# Side-chain swaps in a minibinder against a YCII-related protein

The starting design is a helical minibinder of 64 residues that rests its first two helices against a YCII-related domain-containing protein from Trebonia kvetii. Every structure and binding outcome here comes from computation rather than experiment.

Target sequence: MKYMLIIYGNDELWNSVEPAEQQRLFAAFDEFNKSHYASGELLGAYGMADPAATKLVRLRDGQPAVTDGPYLETKEYLASWYLIDVDSEQRALEIAAALPSAVYQPAEVWPILHEASSETGADMGIA

Starting binder: DWELIVRYFRWIAKNGDLRTVERYYKMFINMATAAIEEGEDDADEAAEAIEELEELMAEYLASQ

Computed backbone of the complex, before any changes:
Amino acid sequence: MKYMLIIYGNDELWNSVEPAEQQRLFAAFDEFNKSHYASGELLGAYGMADPAATKLVRLRDGQPAVTDGPYLETKEYLASWYLIDVDSEQRALEIAAALPSAVYQPAEVWPILHEASSETGADMGIA
Amino acid sequence: DWELIVRYFRWIAKNGDLRTVERYYKMFINMATAAIEEGEDDADEAAEAIEELEELMAEYLASQ
Repeated sequence: MKYMLIIYGNDELWNSVEPAEQQRLFAAFDEFNKSHYASGELLGAYGMADPAATKLVRLRDGQPAVTDGPYLETKEYLASWYLIDVDSEQRALEIAAALPSAVYQPAEVWPILHEASSETGADMGIA
Repeated sequence: DWELIVRYFRWIAKNGDLRTVERYYKMFINMATAAIEEGEDDADEAAEAIEELEELMAEYLASQ
């Protein structure tokens, strides 16, 4: 079954981490990615642009309206996320606990219920 | 590994907007500067990384 692992950013928290520890975390994430790609469990790892680069789009009176994002105005923002494919929820939770960031703040583990394809409506990728 | 940091910034500078690139530039320069100031074993590599990061940032700004 596929899961989305979300890593949130928090500038106050990150700025409180010493630069040497920040450097260690970058190396630890690189090793984490290599290891889980090699096991076949990691399908993708995505780092997001600064949250100020996000846009909100909606329809107002039949016209597109574009404003600055993010939609949720919190200290936490979407920093990165992982697409994993594993045989159990327990394994997804183990991988999330192994994230180098797990000691600083929680990762969100989202089971992916449905994966749409170009062939539409197929029950592809739901495991 | 400073080679990893420089490679990561090169990718960010290729794909990122100004605010994203500036954010990562400042963070990586601060990390490398701290390694030099604290006399870390990798201080020579950190100094080389600063030169590479400054060059990549200058190239990015010239392309805007």

Binder Ile5, Tyr8, Met27 and Phe28 gather around target Phe26, with Met27 also reaching target Trp14. Nearby, binder Trp2, Leu4, Met31 and Ala34 lie along the target helix spanning Pro19 to Asp30. In a more polar patch, binder Arg19, Thr20 and Arg23 all engage target Asp50. Each variant is built on and compared with the reference, the best design up to that point.

## Tyr8→Gln, Asp17→Tyr and Phe28→Pro

Computed against the reference, these swaps are negative for binding. The variant has no reliable pose. Binder Tyr8 and Phe28 both lose their rings beside target Phe26, and proline may disrupt helix 2. The effect of enlarging binder loop residue 17 cannot be separated out.

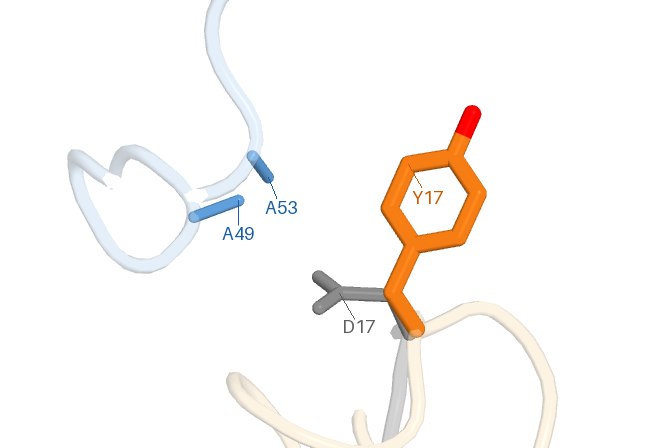
Asp17→Tyr near target Ala49 and Ala53, overlaid on the reference pose, with the old side chain gray, the new one orange and target residues blue. Throughout, dashed lines are the polar contacts of just the one model drawn; a bond that most other predictions lack is treated as absent in the text.

## Tyr8→Leu, Thr20→Glu and Arg23→Met

The predicted outcome of this trio is a loss of affinity. No dependable pose emerges. Methionine cannot reproduce binder Arg23's salt bridges to target Asp11 and Asp50 or its hydrogen bond to target Tyr77. Binder Glu20 would add negative charge near that same Asp50, while Leu8 removes a ring beside target Phe26.

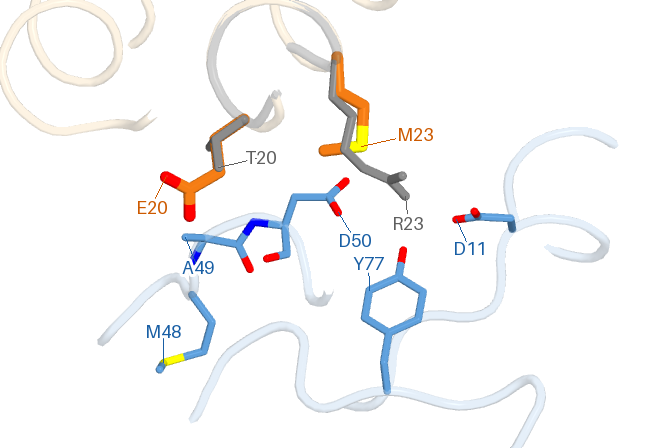
Arg23→Met and Thr20→Glu overlaid on the reference pose, with target Asp11, Met48, Ala49, Asp50 and Tyr77.

## Ile5→Lys and Met27→Gln

Carrying these swaps, the design is expected to bind more weakly than the reference. Its placement becomes uncertain. Both binder positions change from hydrophobic to polar beside target Phe26, which plausibly leaves that ring poorly covered.

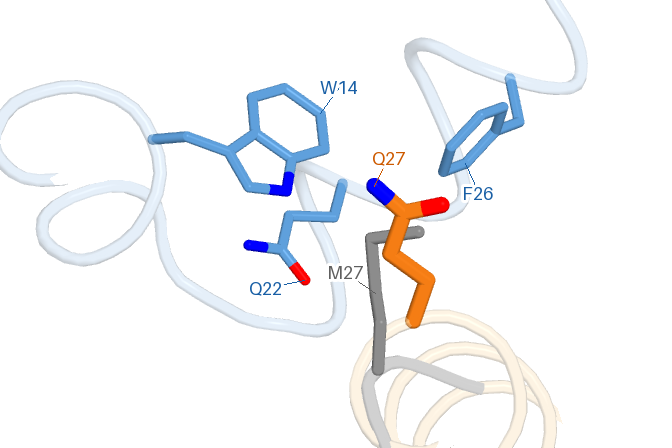
Met27→Gln with target Trp14, Gln22 and Phe26.

## Leu4→His and Asn30→Tyr

Relative to the reference, this pair computes as unfavorable for binding. Binder Leu4 rests against target Ala27 and Asp30, whereas binder Asn30 only grazes target Pro19. Both become rings that may fit poorly, but without a trustworthy pose the cause stays open.

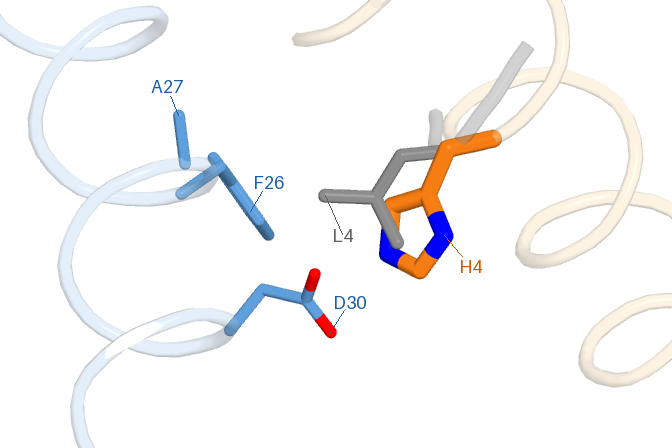
Leu4→His with target Phe26, Ala27 and Asp30.

## Phe28→Asn

For this single swap, the prediction is reduced affinity. The binder no longer docks convincingly. Its Phe28, in helix 2, lies against target Phe26, and a small polar amide probably cannot replace that hydrophobic surface.

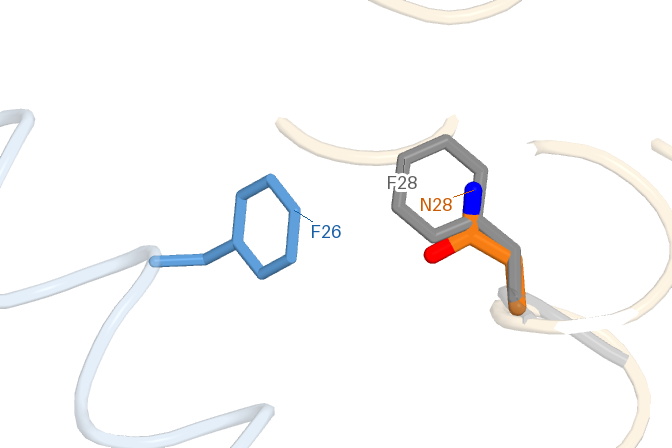
Phe28→Asn overlaid on the reference pose, beside target Phe26.

## Asp17→Ile

With Ile17, the binder is predicted to be weaker than the reference. No reliable pose results, although binder Asp17 only skims target Ala49 and Ala53. The contacts do not explain this; aspartate may help shape the loop leading into helix 2.

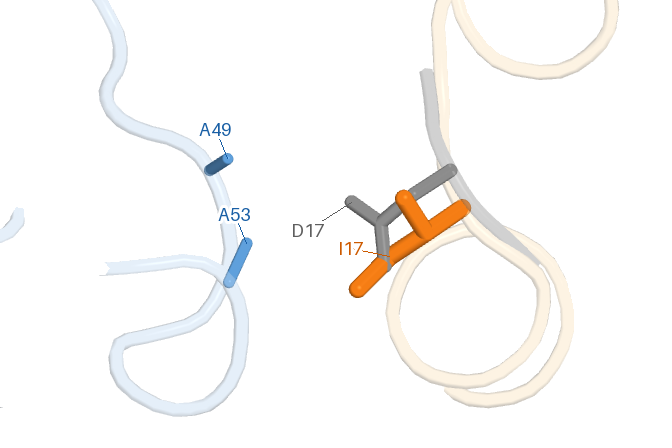
Asp17→Ile near target Ala49 and Ala53.

## Leu4→Pro

Computed against the reference, Leu4→Pro is positive for binding. Proline keeps leucine's contact with target Asp30 and gives up target Ala27, while binder Ile5 gains contact with target Gln23. Binder Arg7 also approaches the like-charged target Lys34. Proline is often tolerated in a helix's first turn, and its compact ring may let helix 1 settle differently. This variant becomes the reference.

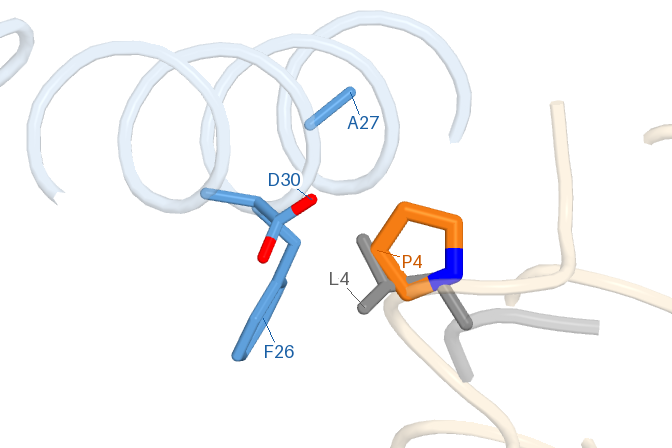
Leu4→Pro with target Phe26, Ala27 and Asp30.

## Arg19→Met and Ala34→Met

The predicted result of these swaps is a drop in affinity. The pose becomes uncertain. Binder Met19 cannot form arginine's salt bridge to target Asp50, and binder Met34 may crowd target Pro19, where alanine fits. Either could be responsible.

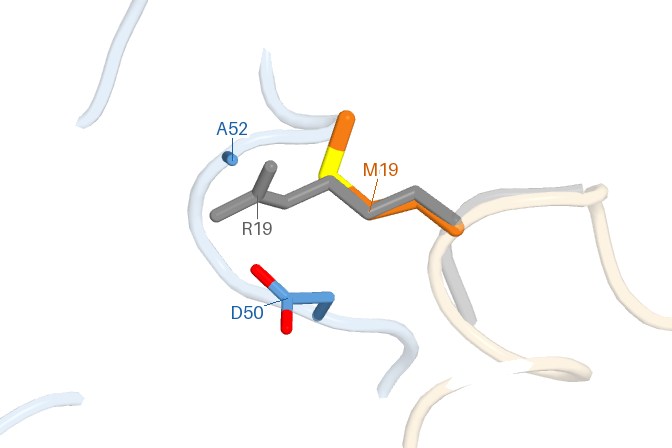
Arg19→Met with target Asp50 and Ala52.

## Asp1→Thr

Carrying Thr1, the design is expected to bind about as well as the reference. Both old and new residues merely brush target Gln23, consistent with a terminal side chain that contributes little. The swap is not kept.

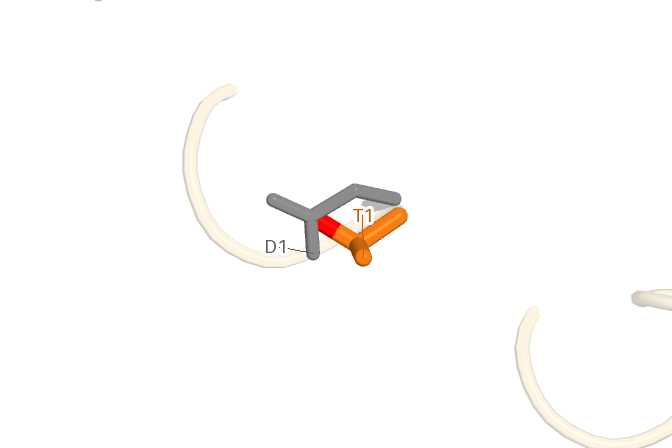
Asp1→Thr, with no target residue close enough to be drawn.

## Asp1→Ser and Met31→Ile

In the computed comparison, this pair is favorable for binding. Binder Ser1 remains at the fringe of target Gln23. Binder Ile31 retains methionine's contacts with target Gln22, Gln23 and Phe26 but loses Pro19. A less flexible hydrophobic side chain may suit this pocket, though neither swap is tested alone. Both enter the reference.

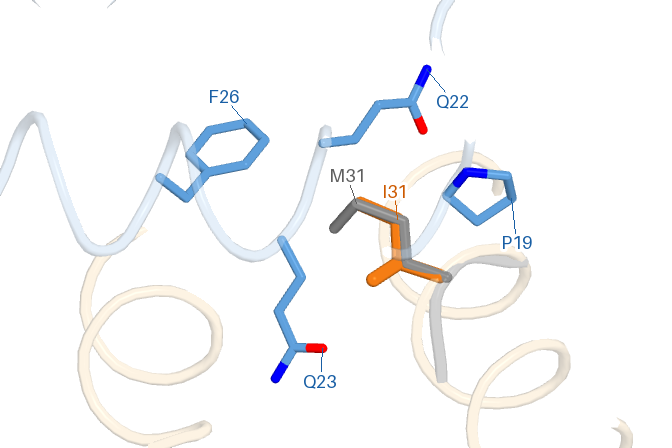
Met31→Ile among target Pro19, Gln22, Gln23 and Phe26.

## Tyr8→Phe, Met27→Tyr and Asn30→Pro

For these swaps, the predicted outcome is a large loss of affinity. No credible pose remains. Binder Pro30 may kink the middle of helix 2, and Tyr27 may be too bulky for methionine's place against target Trp14 and Phe26. Binder Phe8 removes only a hydroxyl, but its effect is not isolated.

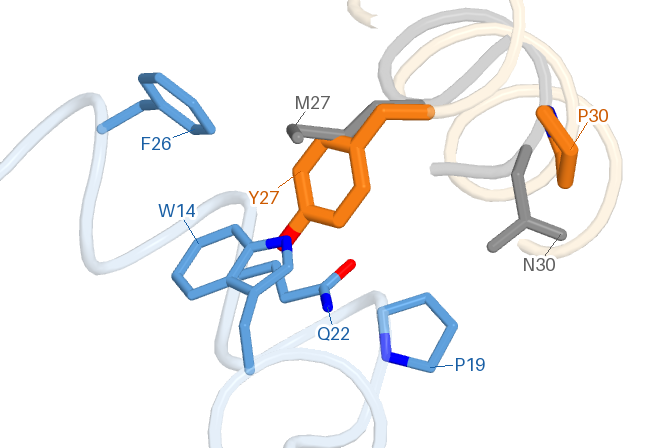
Met27→Tyr and Asn30→Pro overlaid on the reference pose, with target Trp14, Pro19, Gln22 and Phe26.

## Trp2→Met and Tyr8→Arg

With Met2 and Arg8, the binder is predicted to be stronger than the reference. Like tyrosine, binder Arg8 lies against target Phe26, but it adds a hydrogen bond to that residue's backbone and a salt bridge to target Asp30. Its long stem and charged tip seem suited to a ring bordered by an acid, although the gain belongs to the pair.

Binder Met2 makes less contact with target Gln23 than tryptophan does, and binder Ile5 loses that contact, while the backbone of binder Ser1 now hydrogen-bonds to Gln23. Binder Pro4 shifts from target Asp30 to Phe26. Both swaps are carried forward.

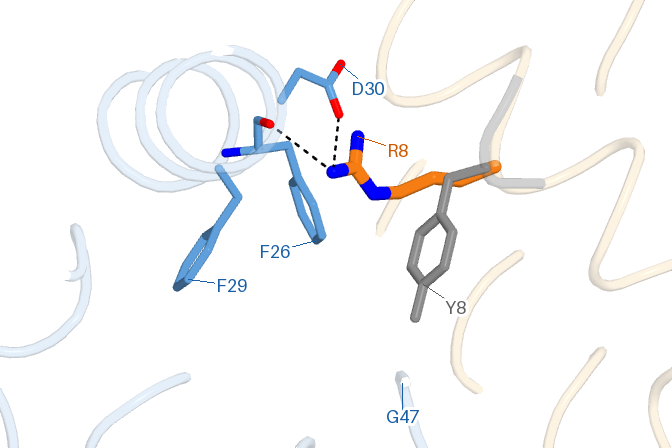
Tyr8→Arg with target Phe26, Phe29, Asp30 and Gly47.

## Met2→Arg and Arg19→Ile

Computed against the reference, these swaps are strongly negative for binding. Binder Arg2 gains packing and a hydrogen bond with target Gln23, but binder Asp42 loses its own hydrogen bond there. Binder Ile19 still contacts target Asp50 and Ala52. Removing positive charge near Asp50 may matter even though the reference no longer shows a salt bridge from Arg19; the contacts alone do not explain so large a drop.

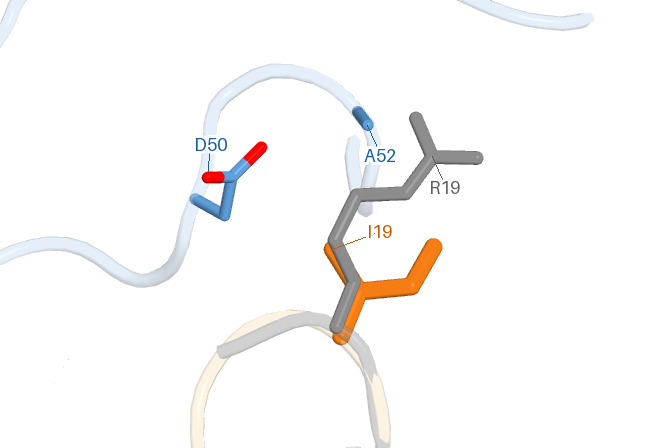
Arg19→Ile with target Asp50 and Ala52.

## Ile31→Trp

The prediction for Trp31 is a steep fall in affinity. Like isoleucine in the current reference, it contacts target Pro19, Gln22, Gln23 and Phe26, and it adds a hydrogen bond to Gln22. Binder Asp17 and Tyr24 also gain contacts, with target Ala53 and Phe26 respectively. However, binder Ser1 loses its bond to target Gln23 and binder Pro4 leaves target Phe26, suggesting that the bulky ring displaces the start of helix 1.

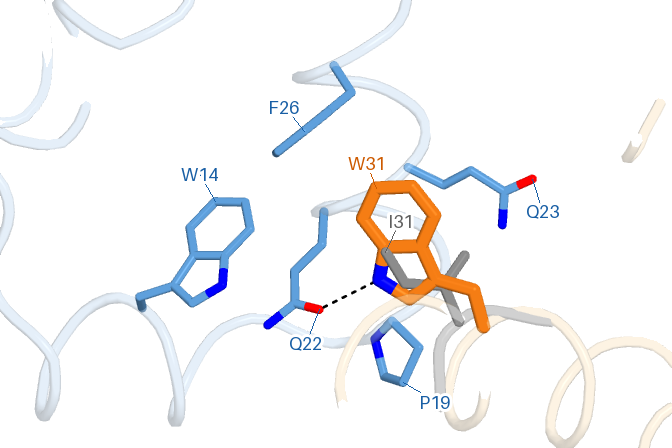
Ile31→Trp among target Trp14, Pro19, Gln22, Gln23 and Phe26.

## Ala34→Ser, Glu38→Asn and Leu53→Ile

Carrying these swaps, the design is expected to bind more tightly than the reference. Binder Ser34 stays small and keeps alanine's contact with target Pro19. Binder positions 38 and 53, in helices 2 and 3, make no consistent target contact before or after. Binder Met2 now sits against target Gln23, but the contacts do not reveal which swap helps. All three are retained.

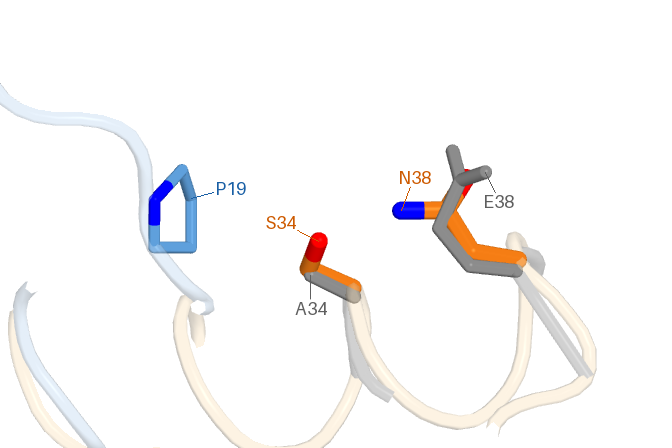
Ala34→Ser and Glu38→Asn, with target Pro19.

## Asp17→Leu, Arg19→Lys and Thr20→Asn

Relative to the reference, this set computes as unfavorable for binding. Binder Asn20 preserves threonine's contact with target Ala49 and its hydrogen bond to the target Asp50 backbone, while binder Leu17 only grazes target Ala53. Binder Lys19 keeps arginine's charge but loses target Asp50 and Ala52, hinting that reach and shape also matter. Binder Met2 loosens from target Gln23.

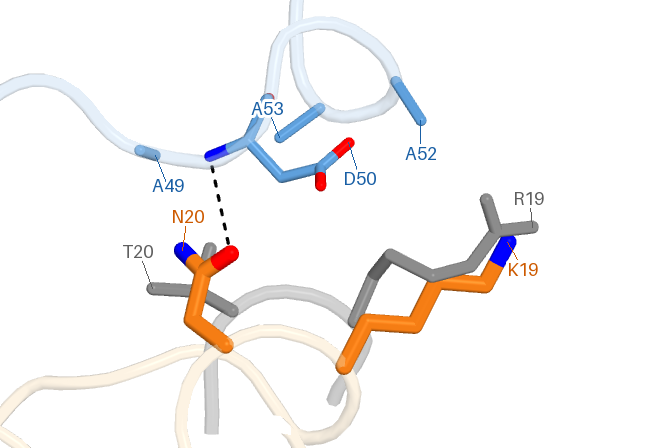
Thr20→Asn and Arg19→Lys with target Ala49, Asp50, Ala52 and Ala53.

## Thr20→Lys and Tyr24→Phe

The predicted outcome of this pair is a large loss of affinity. Binder Lys20 still touches target Ala49, but bonds to the backbone of target Met48 instead of Asp50. Binder residue 24 goes from brushing target Met48 to lying against target Phe26, and binder Met2 loses its packing with target Gln23. The long lysine may fit the loop poorly, though the swaps cannot be separated.

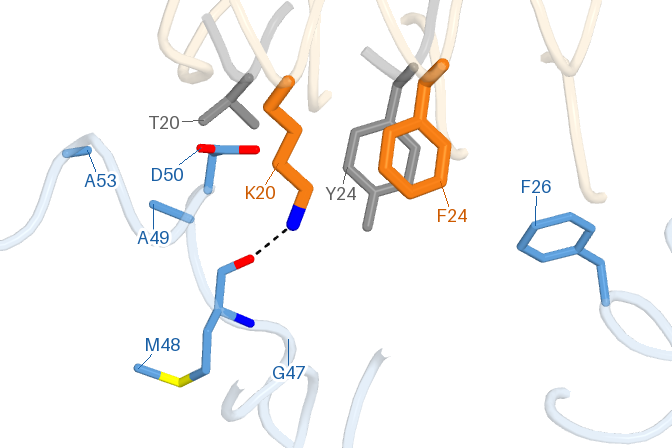
Thr20→Lys and Tyr24→Phe with target Phe26, Gly47, Met48, Ala49, Asp50 and Ala53.

## Asp42→Asn

With Asn42, the binder is predicted to be weaker than the reference. Binder Asp42, in a loop, hydrogen-bonds to target Gln23, whereas the similarly sized asparagine scarcely reaches it. The charged carboxylate is probably the better acceptor for glutamine's amide.

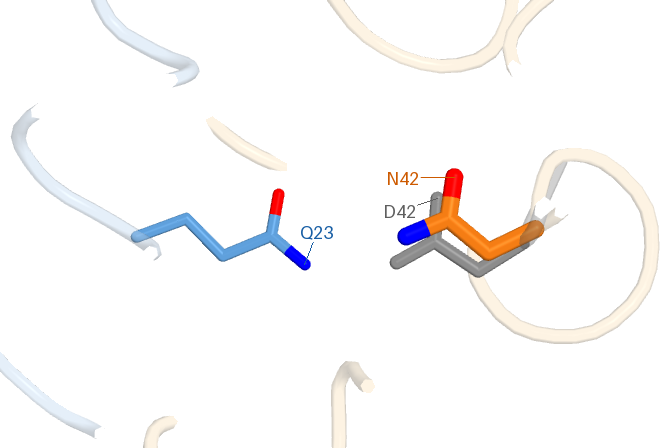
Asp42→Asn beside target Gln23.

## The resulting design

The best design overall carries Asp1→Ser, Trp2→Met, Leu4→Pro, Tyr8→Arg, Met31→Ile, Ala34→Ser, Glu38→Asn and Leu53→Ile. Its predicted binding is far better than the starting design's, and its interface is modelled with confidence.

Final binder: SMEPIVRRFRWIAKNGDLRTVERYYKMFINIATSAIENGEDDADEAAEAIEEIEELMAEYLASQ

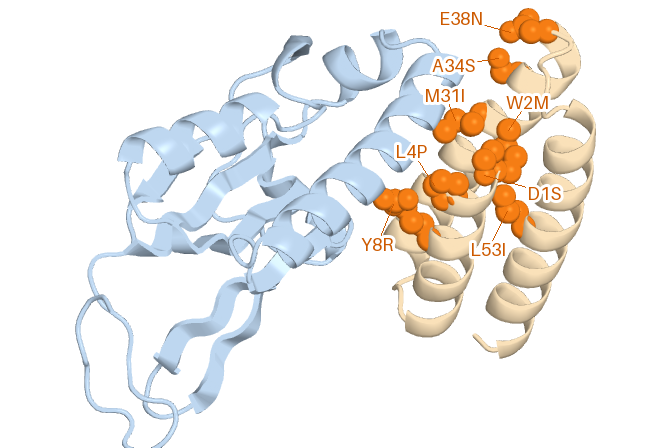
The whole final complex, with the target pale blue, the binder pale orange and side chains that differ from the start as orange spheres.

## What the target wants from a binder

The predictions favor hydrophobic cover for target Phe26, supplied by binder Pro4, Ile5, Met27, Phe28 and Ile31. Position 28 appears to need a large nonpolar side chain and position 31 a medium-sized one. Beside this cluster, binder Arg7 and Arg8 pair with target Asp30, and a small residue at binder position 34 meets target Pro19.

At the polar patch, the predictions favor keeping binder Arg23 against target Asp11, Asp50 and Tyr77, Arg19 against target Asp50 and Ala52, and a short hydrogen-bonding residue such as Thr20 at the target loop. These preferences rest on combined swaps. Single swaps support keeping binder Asp17 in its loop and Asp42 facing target Gln23.

The predictions disfavor small or neutral polar replacements within the hydrophobic cluster, tryptophan at binder position 31, and variants that remove the arginines near target Asp50 or put proline in the middle of helix 2. A new contact is not enough when it costs established ones elsewhere.